# Nanobody substitutions against a Paenibacillus DUF2508 family protein

The starting design was a 125-residue nanobody (VHH), set against a largely helical surface of a DUF2508 family protein from Paenibacillus. All structures and outcomes here were predicted by computation, and none was checked by experiment.

Target sequence, possibly a single domain: MMTIWYSKKLRNQLRKERIRSELHAEIIEGVRLAHADWLRAQRMFEEAVGKDQVDYAIFLLEAAELNYQIQLKRAKQANVHRPDYDNDGEESGGAEGAATGEVL

Starting nanobody: QVQLVESGGGSVQAGGSLRLSCVASGDTLSILMLGWFRQAPGKEREGVAALIDVVGDTYYADSVKGRFTVSLDNAKNTVYLQMNSLKPEDTALYYCAASETVSFGPLRPSSYDYWGQGTQVTVSA

Predicted structure:
Amino acid sequence: MMTIWYSKKLRNQLRKERIRSELHAEIIEGVRLAHADWLRAQRMFEEAVGKDQVDYAIFLLEAAELNYQIQLKRAKQANVHRPDYDNDGEESGGAEGAATGEVL
Amino acid sequence: QVQLVESGGGSVQAGGSLRLSCVASGDTLSILMLGWFRQAPGKEREGVAALIDVVGDTYYADSVKGRFTVSLDNAKNTVYLQMNSLKPEDTALYYCAASETVSFGPLRPSSYDYWGQGTQVTVSA
């Protein structure tokens, strides 16, 4: 009886932690995908030629920008940030070559 | 509405360091992009550093890259500008700015909706 009770309580605790972790991962992935789409739309706009292609590219860019803002706000409301947000800015040895936009 | 209050300005000799702070209040959950700008007498306001909240991406003017660092403390709603290796040409009134949107021009003043009153930084030779 006590063994079953402890196992059920522990499994419920681990399940809740897994669900929270999966939600945060989903939010992070949503931000990453929206950022990639925003960059892609920017390239399409830069490459667009002619009035119709430019008009289409502008709509895509505005939509991607709005979605990126939506995903950033979702993350902010869920208190999801990059953990190293507050450190250093130490001048030497900066994150040169690092893909800052890929790590949330 | 969002209010921004800068602090940490002052006078320092060339080669010295200062740390500027900007405390945000009001609807801070709506802010996605934060920036530092400066304006010297007789010159246009120019972008110095910017940061996108959540993801932590940072942007720097070429003139300060490697010397200045922007950072954000979410718990305190405070953005910082660490300024090292200061030069006399860094002398300016420094402004904190915030936007509810993101843009490809994070160092452009037109990308920002909210502005602080500014804090003076003076670097003597």
């Amino acid at each position: 009886m006590m063994t079953i009770w402890y196992s059920k309580k522990l499994r419920n605790q681990l399940r809740k932690e897994r669900i929270r972790s999966e939600l945060h991962a989903e939010i992070i992935e949503g931000v990453r995908l929206a950022h990639a789409d925003w960059l892609r739309a920017q390239r399409m706009f830069e490459e667009a030629v002619g009035k119709d292609q430019v008009d289409y590219a502008i709509f895509l860019l505005e939509a991607a920008e709005l979605n990126y803002q939506i995903q950033l706000k979702r993350a902010k409301q869920a208190n999801v940030h990059r953990p190293d947000y507050d450190n250093d800015g130490e001048e030497s040895g900066g994150a040169e070559g690092a893909a800052t936009g890929e790590v949330l | 509405q969002v209010q921004l209050v800068e602090s940490g300005g002052g006078s320092v000799q060339a080669g010295g360091s200062l740390r500027l702070s900007c405390v945000a209040s009001g609807d801070t959950l709506s802010i996605l992009m934060l920036g530092w700008f400066r304006q010297a007498p007789g010159k246009e306001r120019e972008g110095v550093a910017a940061l996108i909240d959540v993801v932590g991406d940072t942007y720097y003017a070429d003139s300060v890259k490697g010397r200045f660092t922007v950072s954000l403390d979410n718990a305190k709603n405070t953005v910082y500008l660490q300024m090292n290796s200061l030069k006399p040409e860094d002398t300016a009134l420094y402004y904190c700015a915030a936007s509810e949107t993101v843009s490809f021009g994070p160092l452009r003043p037109s990308s920002y909706d909210y502005w602080g009153q500014g804090t003076q930084v003076t670097v003597s030779a």

Numbering runs sequentially along each chain rather than following an antibody scheme. The binder's CDR1 lay against the target's Gln69, Leu72, Lys73 and Lys76. CDR2 reached from Lys76 to the target loop carrying Arg82 and Tyr85, while CDR3 rested near the target's Trp38 and Gln69. Each step changed the template, meaning the best design up to that point.

## Step 1: Leu32→Asp and Val54→Asp

Versus the template, Leu32→Asp with Val54→Asp was predicted to bind far worse. Leu32 in CDR1 had packed against the target's Gln69, Leu72 and Lys73. Val54 in CDR2 had covered the target's Leu72, Ala75 and Lys76 and shared a backbone hydrogen bond with Arg82. The variant had no reliable pose. Burying carboxylates on this partly nonpolar surface was probably costly despite the nearby lysines.

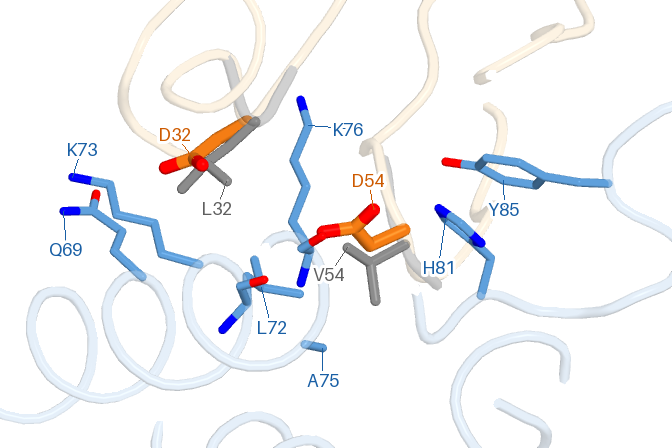
Leu32→Asp and Val54→Asp laid onto the template's pose near target Gln69, Leu72, Ala75 and Lys76, with old side chains gray, new ones orange and target residues blue. Only one of the repeated predictions is pictured each time, with dashes for its possible hydrogen bonds; a bond that most other predictions lack is treated as absent in the text.

## Step 2: Leu32→Tyr and Asp57→Tyr

The variant with Leu32→Tyr and Asp57→Tyr was expected to bind less tightly than the template, and could not be placed with confidence. Asp57 in CDR2 had only grazed the target's His35 and Arg82, whereas Leu32 sat directly on the helix at Gln69 to Lys73. Either ring might have been too bulky.

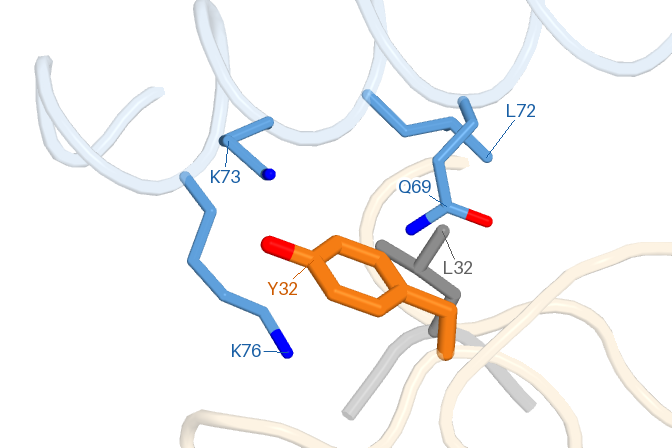
Leu32→Tyr beside target Gln69, Leu72, Lys73 and Lys76.

## Step 3: Ile31→Val

For Ile31→Val, the prediction was essentially flat binding. This CDR1 residue hydrogen-bonded to the target's Lys76 through its backbone, and valine did the same, so the missing methyl group apparently mattered little. The pose shifted and binder Val55 lost its hydrogen bond to the target's Arg82. The template kept isoleucine.

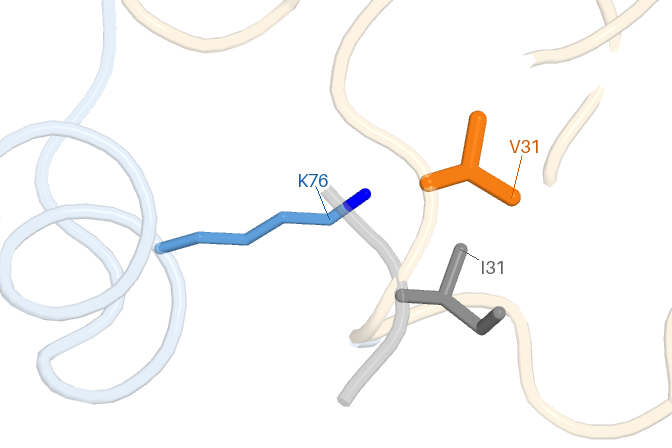
Ile31→Val beside target Lys76.

## Step 4: Leu51→Pro and Phe104→Tyr

Leu51→Pro and Phe104→Tyr on the binder sent predicted binding sharply down, leaving no dependable pose. Leu51 in CDR2 had made no consistent target contact, but proline there could have distorted the strand entering the loop. Phe104 in CDR3 had rested on the target's Trp38, Leu39, Gln42 and Leu61, where an added hydroxyl might have lacked a partner. The two effects could not be separated.

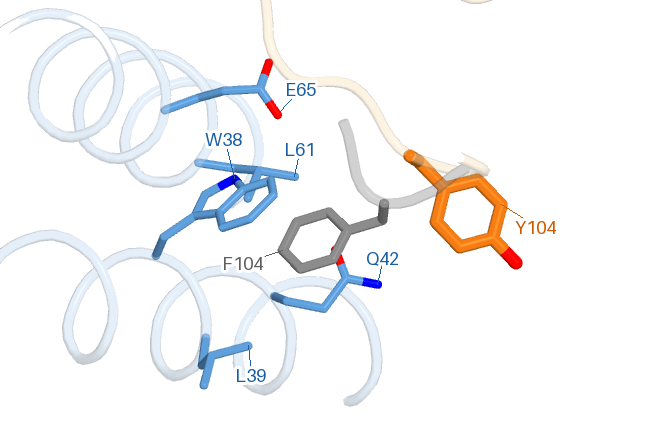
Phe104→Tyr laid onto the template's pose among target Trp38, Leu39, Gln42 and Leu61.

## Step 5: Glu100→Lys

Compared with the template, the binder carrying Glu100→Lys showed little change in predicted affinity. The pose moved, but both side chains at this CDR3 position merely brushed the target's Lys73. Tolerance of a reversed charge suggested that attraction to that lysine contributed little. Glu100 stayed.

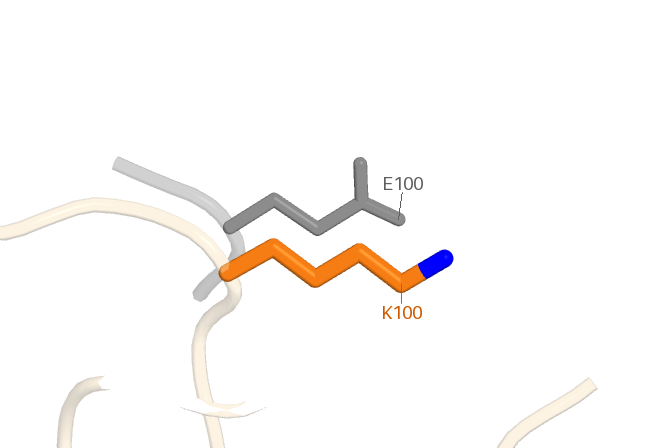
Glu100→Lys, with no target residue close enough to be drawn.

## Step 6: Asp53→Tyr and Gly56→Ile

The predicted effect of Asp53→Tyr with Gly56→Ile was detrimental, and the binder's position became uncertain. In CDR2, Asp53 had packed against the target's Lys76, formed a salt bridge with it and hydrogen-bonded to Tyr85. Gly56 had only skimmed the target's Arg82 and Tyr85. Tyrosine could not supply the charge pairing, a plausible cause, although isoleucine may also have contributed.

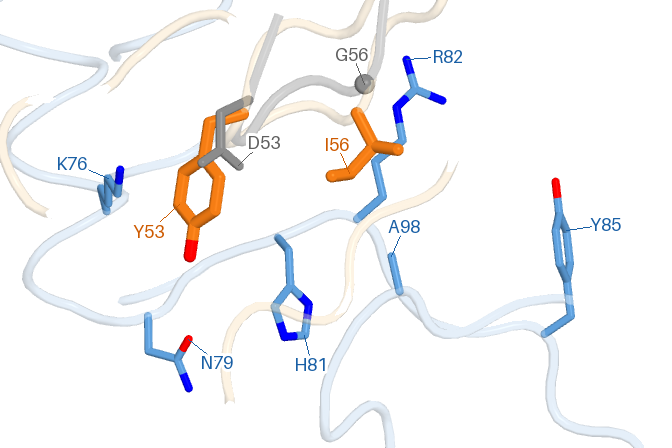
Asp53→Tyr and Gly56→Ile near target Lys76, His81, Arg82 and Tyr85.

## Step 7: Glu100→Tyr

Glu100→Tyr was predicted to bind about as well as the template. The pose shifted, yet the ring came only marginally into contact with the target's Lys73. Acidic, basic and aromatic residues had now fared alike, consistent with a position on the interface's rim. The template was unchanged.

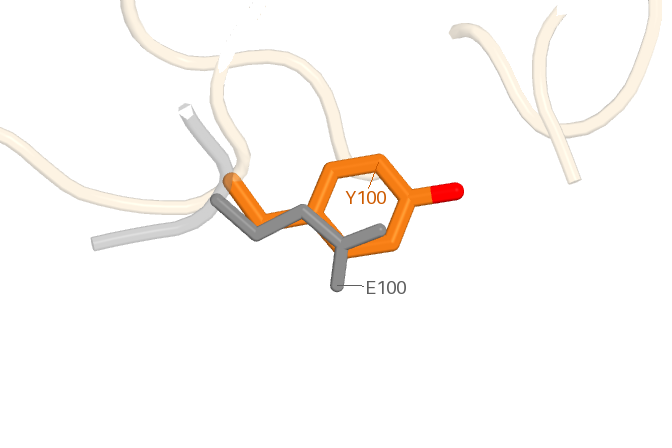
Glu100→Tyr, with no target residue near enough to show.

## Step 8: Asp53→Tyr and Val102→Gln

Together, Asp53→Tyr and Val102→Gln were expected to bind far less tightly than the template, and no trustworthy pose emerged. Besides removing the salt bridge to the target's Lys76, the pair altered a CDR3 valine that had nestled against the target's Trp38, Tyr68 and Gln69, with a backbone hydrogen bond to Gln69. A longer, polar glutamine may have suited those aromatic neighbours poorly.

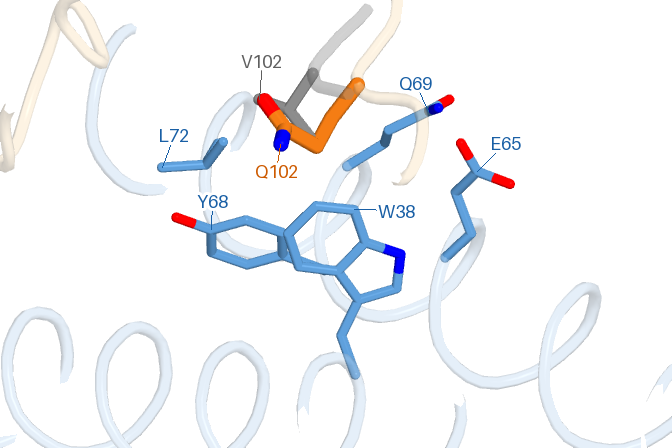
Val102→Gln among target Trp38, Glu65, Tyr68, Gln69 and Leu72.

## Step 9: Leu29→Glu and Phe104→Lys

For Leu29→Glu with Phe104→Lys, computed binding was roughly level. Leu29 in CDR1 had packed against the target's Lys76, while glutamate made only glancing contact with Lys76 and Gln77. Lys104 still lay on the target's Gln42 and Leu61 but no longer on Trp38 or Leu39. In the shifted pose, binder Tyr59 reached the target's Ala99, perhaps offsetting those losses. Neither original side chain appeared indispensable, but both were retained.

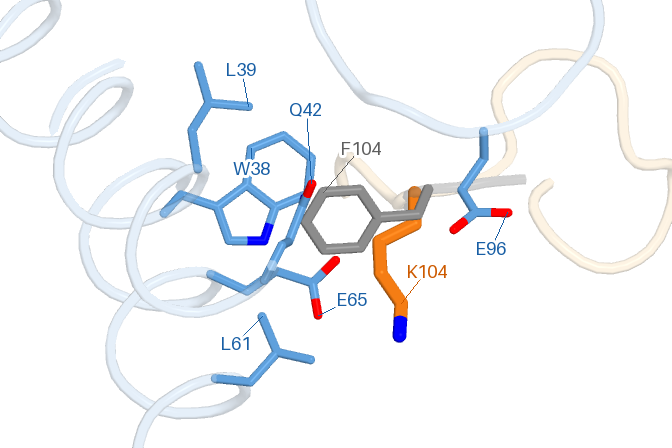
Phe104→Lys near target Trp38, Leu39, Gln42, Leu61 and Glu65.

## Step 10: Val54→Pro and Val55→Ile

Val54→Pro and Val55→Ile in CDR2 brought predicted binding up, and this variant became the template. Pro54 kept valine's packing on the target's Leu72, Ala75 and Lys76 but lost the backbone hydrogen bond with Arg82. Where Val55 had offered a backbone hydrogen bond to Arg82, Ile55 settled among the target's Ile28, Val31, Ala75, Val80, His81 and Tyr85.

As the pose shifted, binder Gly56 took up hydrogen bonding to the target's Arg82, and binder Ile52 replaced Leu32 against the target's Leu72. Filling a mostly hydrophobic pocket probably helped, and proline may have stiffened the loop, but neither substitution was tried alone.

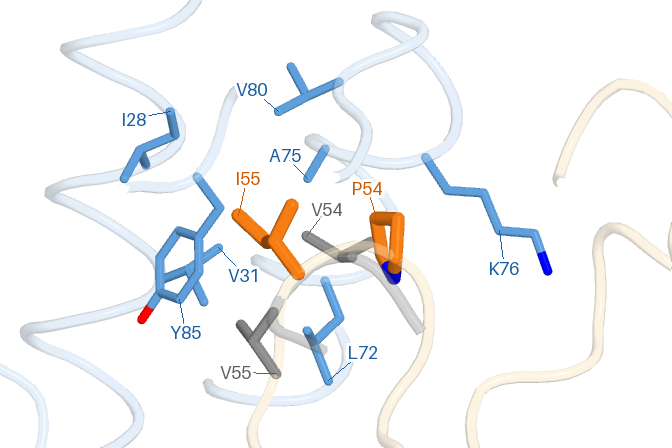
Val54→Pro and Val55→Ile among target Ile28, Val31, Leu72, Ala75, Lys76, Val80 and Tyr85.

## Step 11: Asp57→Trp and Ser103→Val

Relative to the template, the binder carrying Asp57→Trp and Ser103→Val showed a large loss of predicted affinity and had no credible pose. Asp57 had by now been hydrogen-bonding to the target's His35, while Ser103 in CDR3 had scarcely met the target's Trp38 and Glu65. Trading a small hydrogen-bond acceptor for a bulky indole was one possible cause, though valine could also have disturbed CDR3.

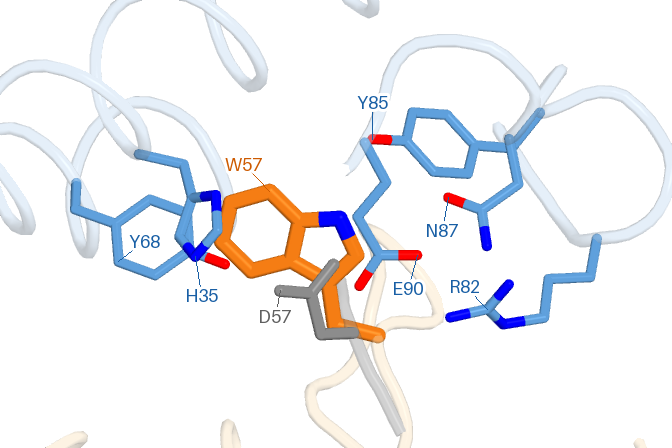
Asp57→Trp laid onto the template's pose near target His35, Tyr68, Arg82 and Tyr85.

## Step 12: Ile52→Thr and Asp57→Glu

The predicted effect of Ile52→Thr with Asp57→Glu was favorable, and both CDR2 substitutions were carried forward. Position 52 exchanged packing on the target's Leu72 for a backbone hydrogen bond to Arg82, and binder Leu32 regained the target's Leu72 in the adjusted pose. Glu57 packed against the target's His35, where aspartate had hydrogen-bonded. Polar residues seemed to suit this side of the loop, although their separate contributions remained unknown.

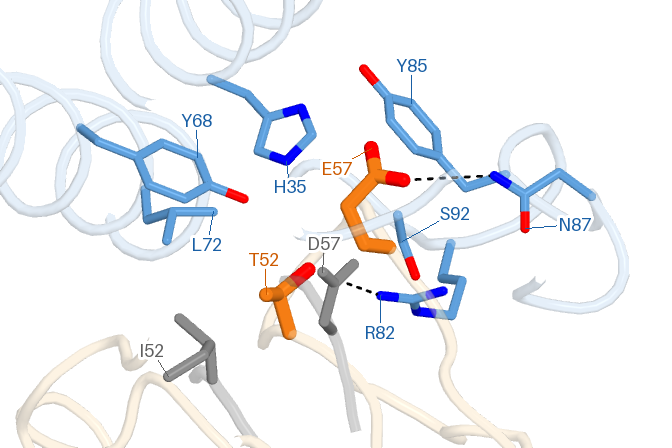
Ile52→Thr and Asp57→Glu near target His35, Tyr68, Leu72 and Arg82.

## Step 13: Thr52→Ile and Pro54→Val

Versus the template, Thr52→Ile with Pro54→Val, which restored the starting residues at both positions, was predicted to bind far worse. Ile52 gave up the hydrogen bond to the target's Arg82 and hardly reached Tyr68 and Leu72. Val54 covered the same target residues as proline, but the pose moved and binder Ile55 lost the target's Ile28, Val31 and Val80. Thr52, Pro54 or both had probably been holding the loop in a shape that reached the pocket.

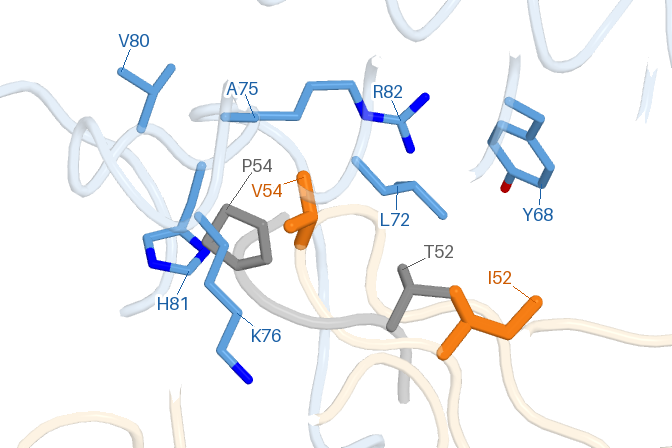
Thr52→Ile and Pro54→Val near target Tyr68, Leu72, Ala75, Lys76 and Arg82.

## Step 14: Leu29→Tyr and Thr101→Pro

The variant with Leu29→Tyr and Thr101→Pro was expected to bind much less tightly than the template, and its placement was unreliable. Leu29 had leaned on the target's Lys76, and Thr101 in CDR3 on the target's Gln69. Since position 29 had tolerated glutamate in step 9, proline constraining the backbone beside Val102 was a reasonable suspect, though the larger ring could not be excluded.

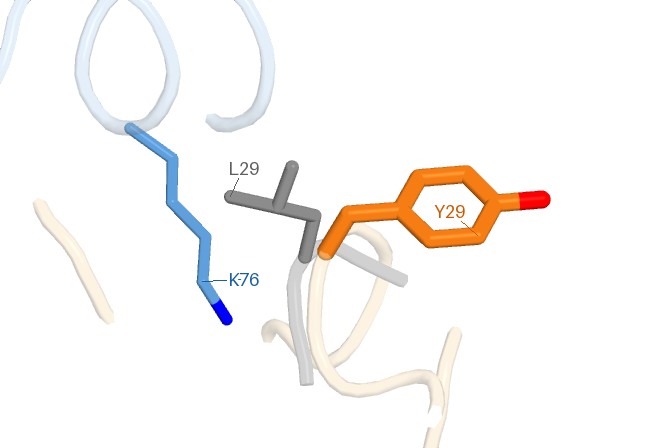
Leu29→Tyr laid onto the template's pose beside target Lys76.

## Step 15: Gly56→Phe

For Gly56→Phe, predicted binding was up, and the substitution entered the template. Phe56 preserved glycine's backbone hydrogen bond to the target's Arg82 and added a ring packed against Ile28, Val31, Ala75, Val80, His81 and Arg82.

The pose shifted, with binder Ile55 yielding the target's Ile28, Val31 and Val80 and forming a backbone hydrogen bond with Arg82. Binder Pro54 gained the target's Val80 and His81. The ring probably filled the pocket more fully than Ile55 had. Isoleucine at position 56 in step 6 was no direct comparison, having come with Asp53→Tyr in an earlier loop.

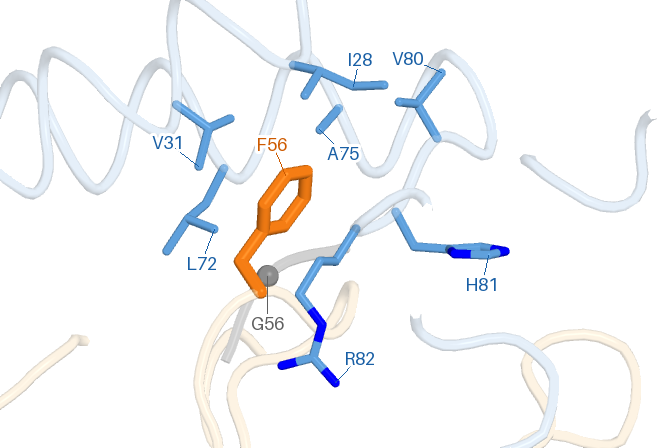
Gly56→Phe among target Ile28, Val31, Ala75, Val80, His81 and Arg82.

## Step 16: Leu32→Tyr

Leu32→Tyr on the binder took predicted binding far below the template's. Tyrosine kept leucine's contacts with the target's Gln69, Leu72 and Lys73 and added Lys76, but the binder moved. Its Thr28 lost a backbone hydrogen bond to the target's Lys76, Asp53 stopped packing on that lysine, and Pro54 left the target's Val80.

New contacts from binder Leu29, Ile55 and Tyr59 to target Lys76, Val31 and His35, respectively, evidently did not compensate. As step 2 had allowed but not isolated, the ring seemed too large for this site.

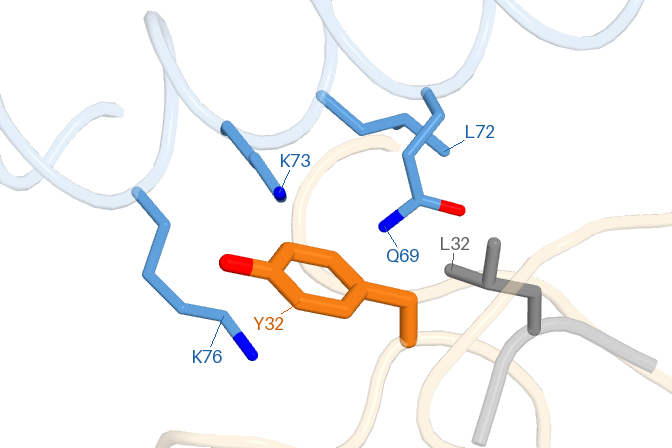
Leu32→Tyr next to target Gln69, Leu72, Lys73 and Lys76.

## Step 17: Asp53→Tyr and Phe104→Trp

Compared with the template, the binder carrying Asp53→Tyr and Phe104→Trp showed a steep drop in predicted affinity, with no well-defined pose. Tyrosine again removed the salt bridge to the target's Lys76, and tryptophan enlarged the ring that had lain on the target's Trp38, Leu39, Gln42 and Leu61. Every variant containing Asp53→Tyr had fared worse, which implicated it, although it always had a companion substitution.

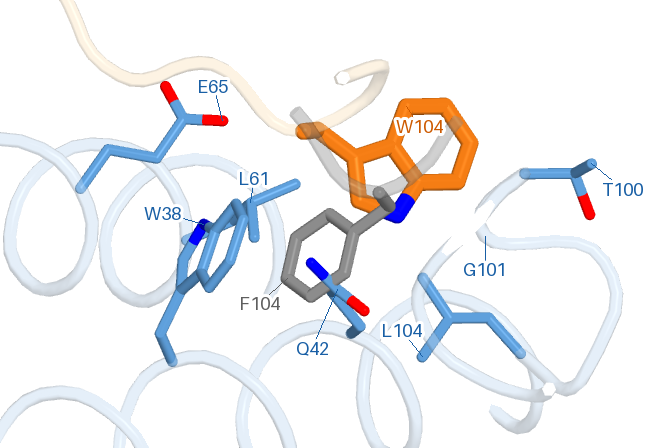
Phe104→Trp near target Trp38, Gln42, Leu61 and Glu65.

## The final design and the target's preferences

The best design came from step 15 and carried Ile52→Thr, Val54→Pro, Val55→Ile, Gly56→Phe and Asp57→Glu, all in CDR2. It was predicted to bind far better than the starting nanobody, with moderate confidence in its interface.

Final nanobody: QVQLVESGGGSVQAGGSLRLSCVASGDTLSILMLGWFRQAPGKEREGVAALTDPIFETYYADSVKGRFTVSLDNAKNTVYLQMNSLKPEDTALYYCAASETVSFGPLRPSSYDYWGQGTQVTVSA

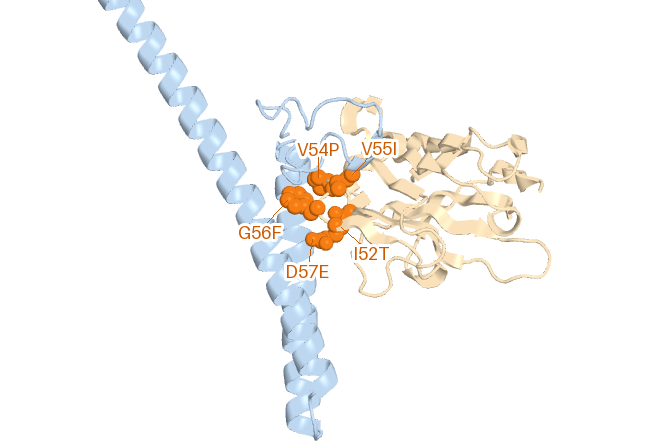
The whole final complex, with the target pale blue, the binder pale orange and side chains that differ from the start shown as orange spheres.

The predictions favored filling the target pocket at Ile28, Val31, Ala75, Val80 and His81 with a hydrophobic side chain, best supplied by binder Phe56. They favored Thr52 and Pro54 in the supporting loop, Ile55 against the target's Tyr85, Glu57 at the target's His35, and CDR2 backbone hydrogen bonds to the target's Arg82.

Along the target helix from Tyr68 to Lys76, they favored keeping an acidic binder residue at 53 to pair with Lys76, a medium-sized aliphatic residue at 32 and a compact nonpolar one at 102. Binder Phe104 covered the target's Trp38 patch but appeared replaceable by lysine in one pairing, while positions 31 and 100 tolerated the changes tried.

The clearest thing to avoid was tyrosine at binder position 32. On the weaker evidence of paired substitutions, the predictions also disfavored aspartate at 32 and 54, tyrosine at 53, large aromatics at 57, glutamine at 102, and proline at 51 or 101.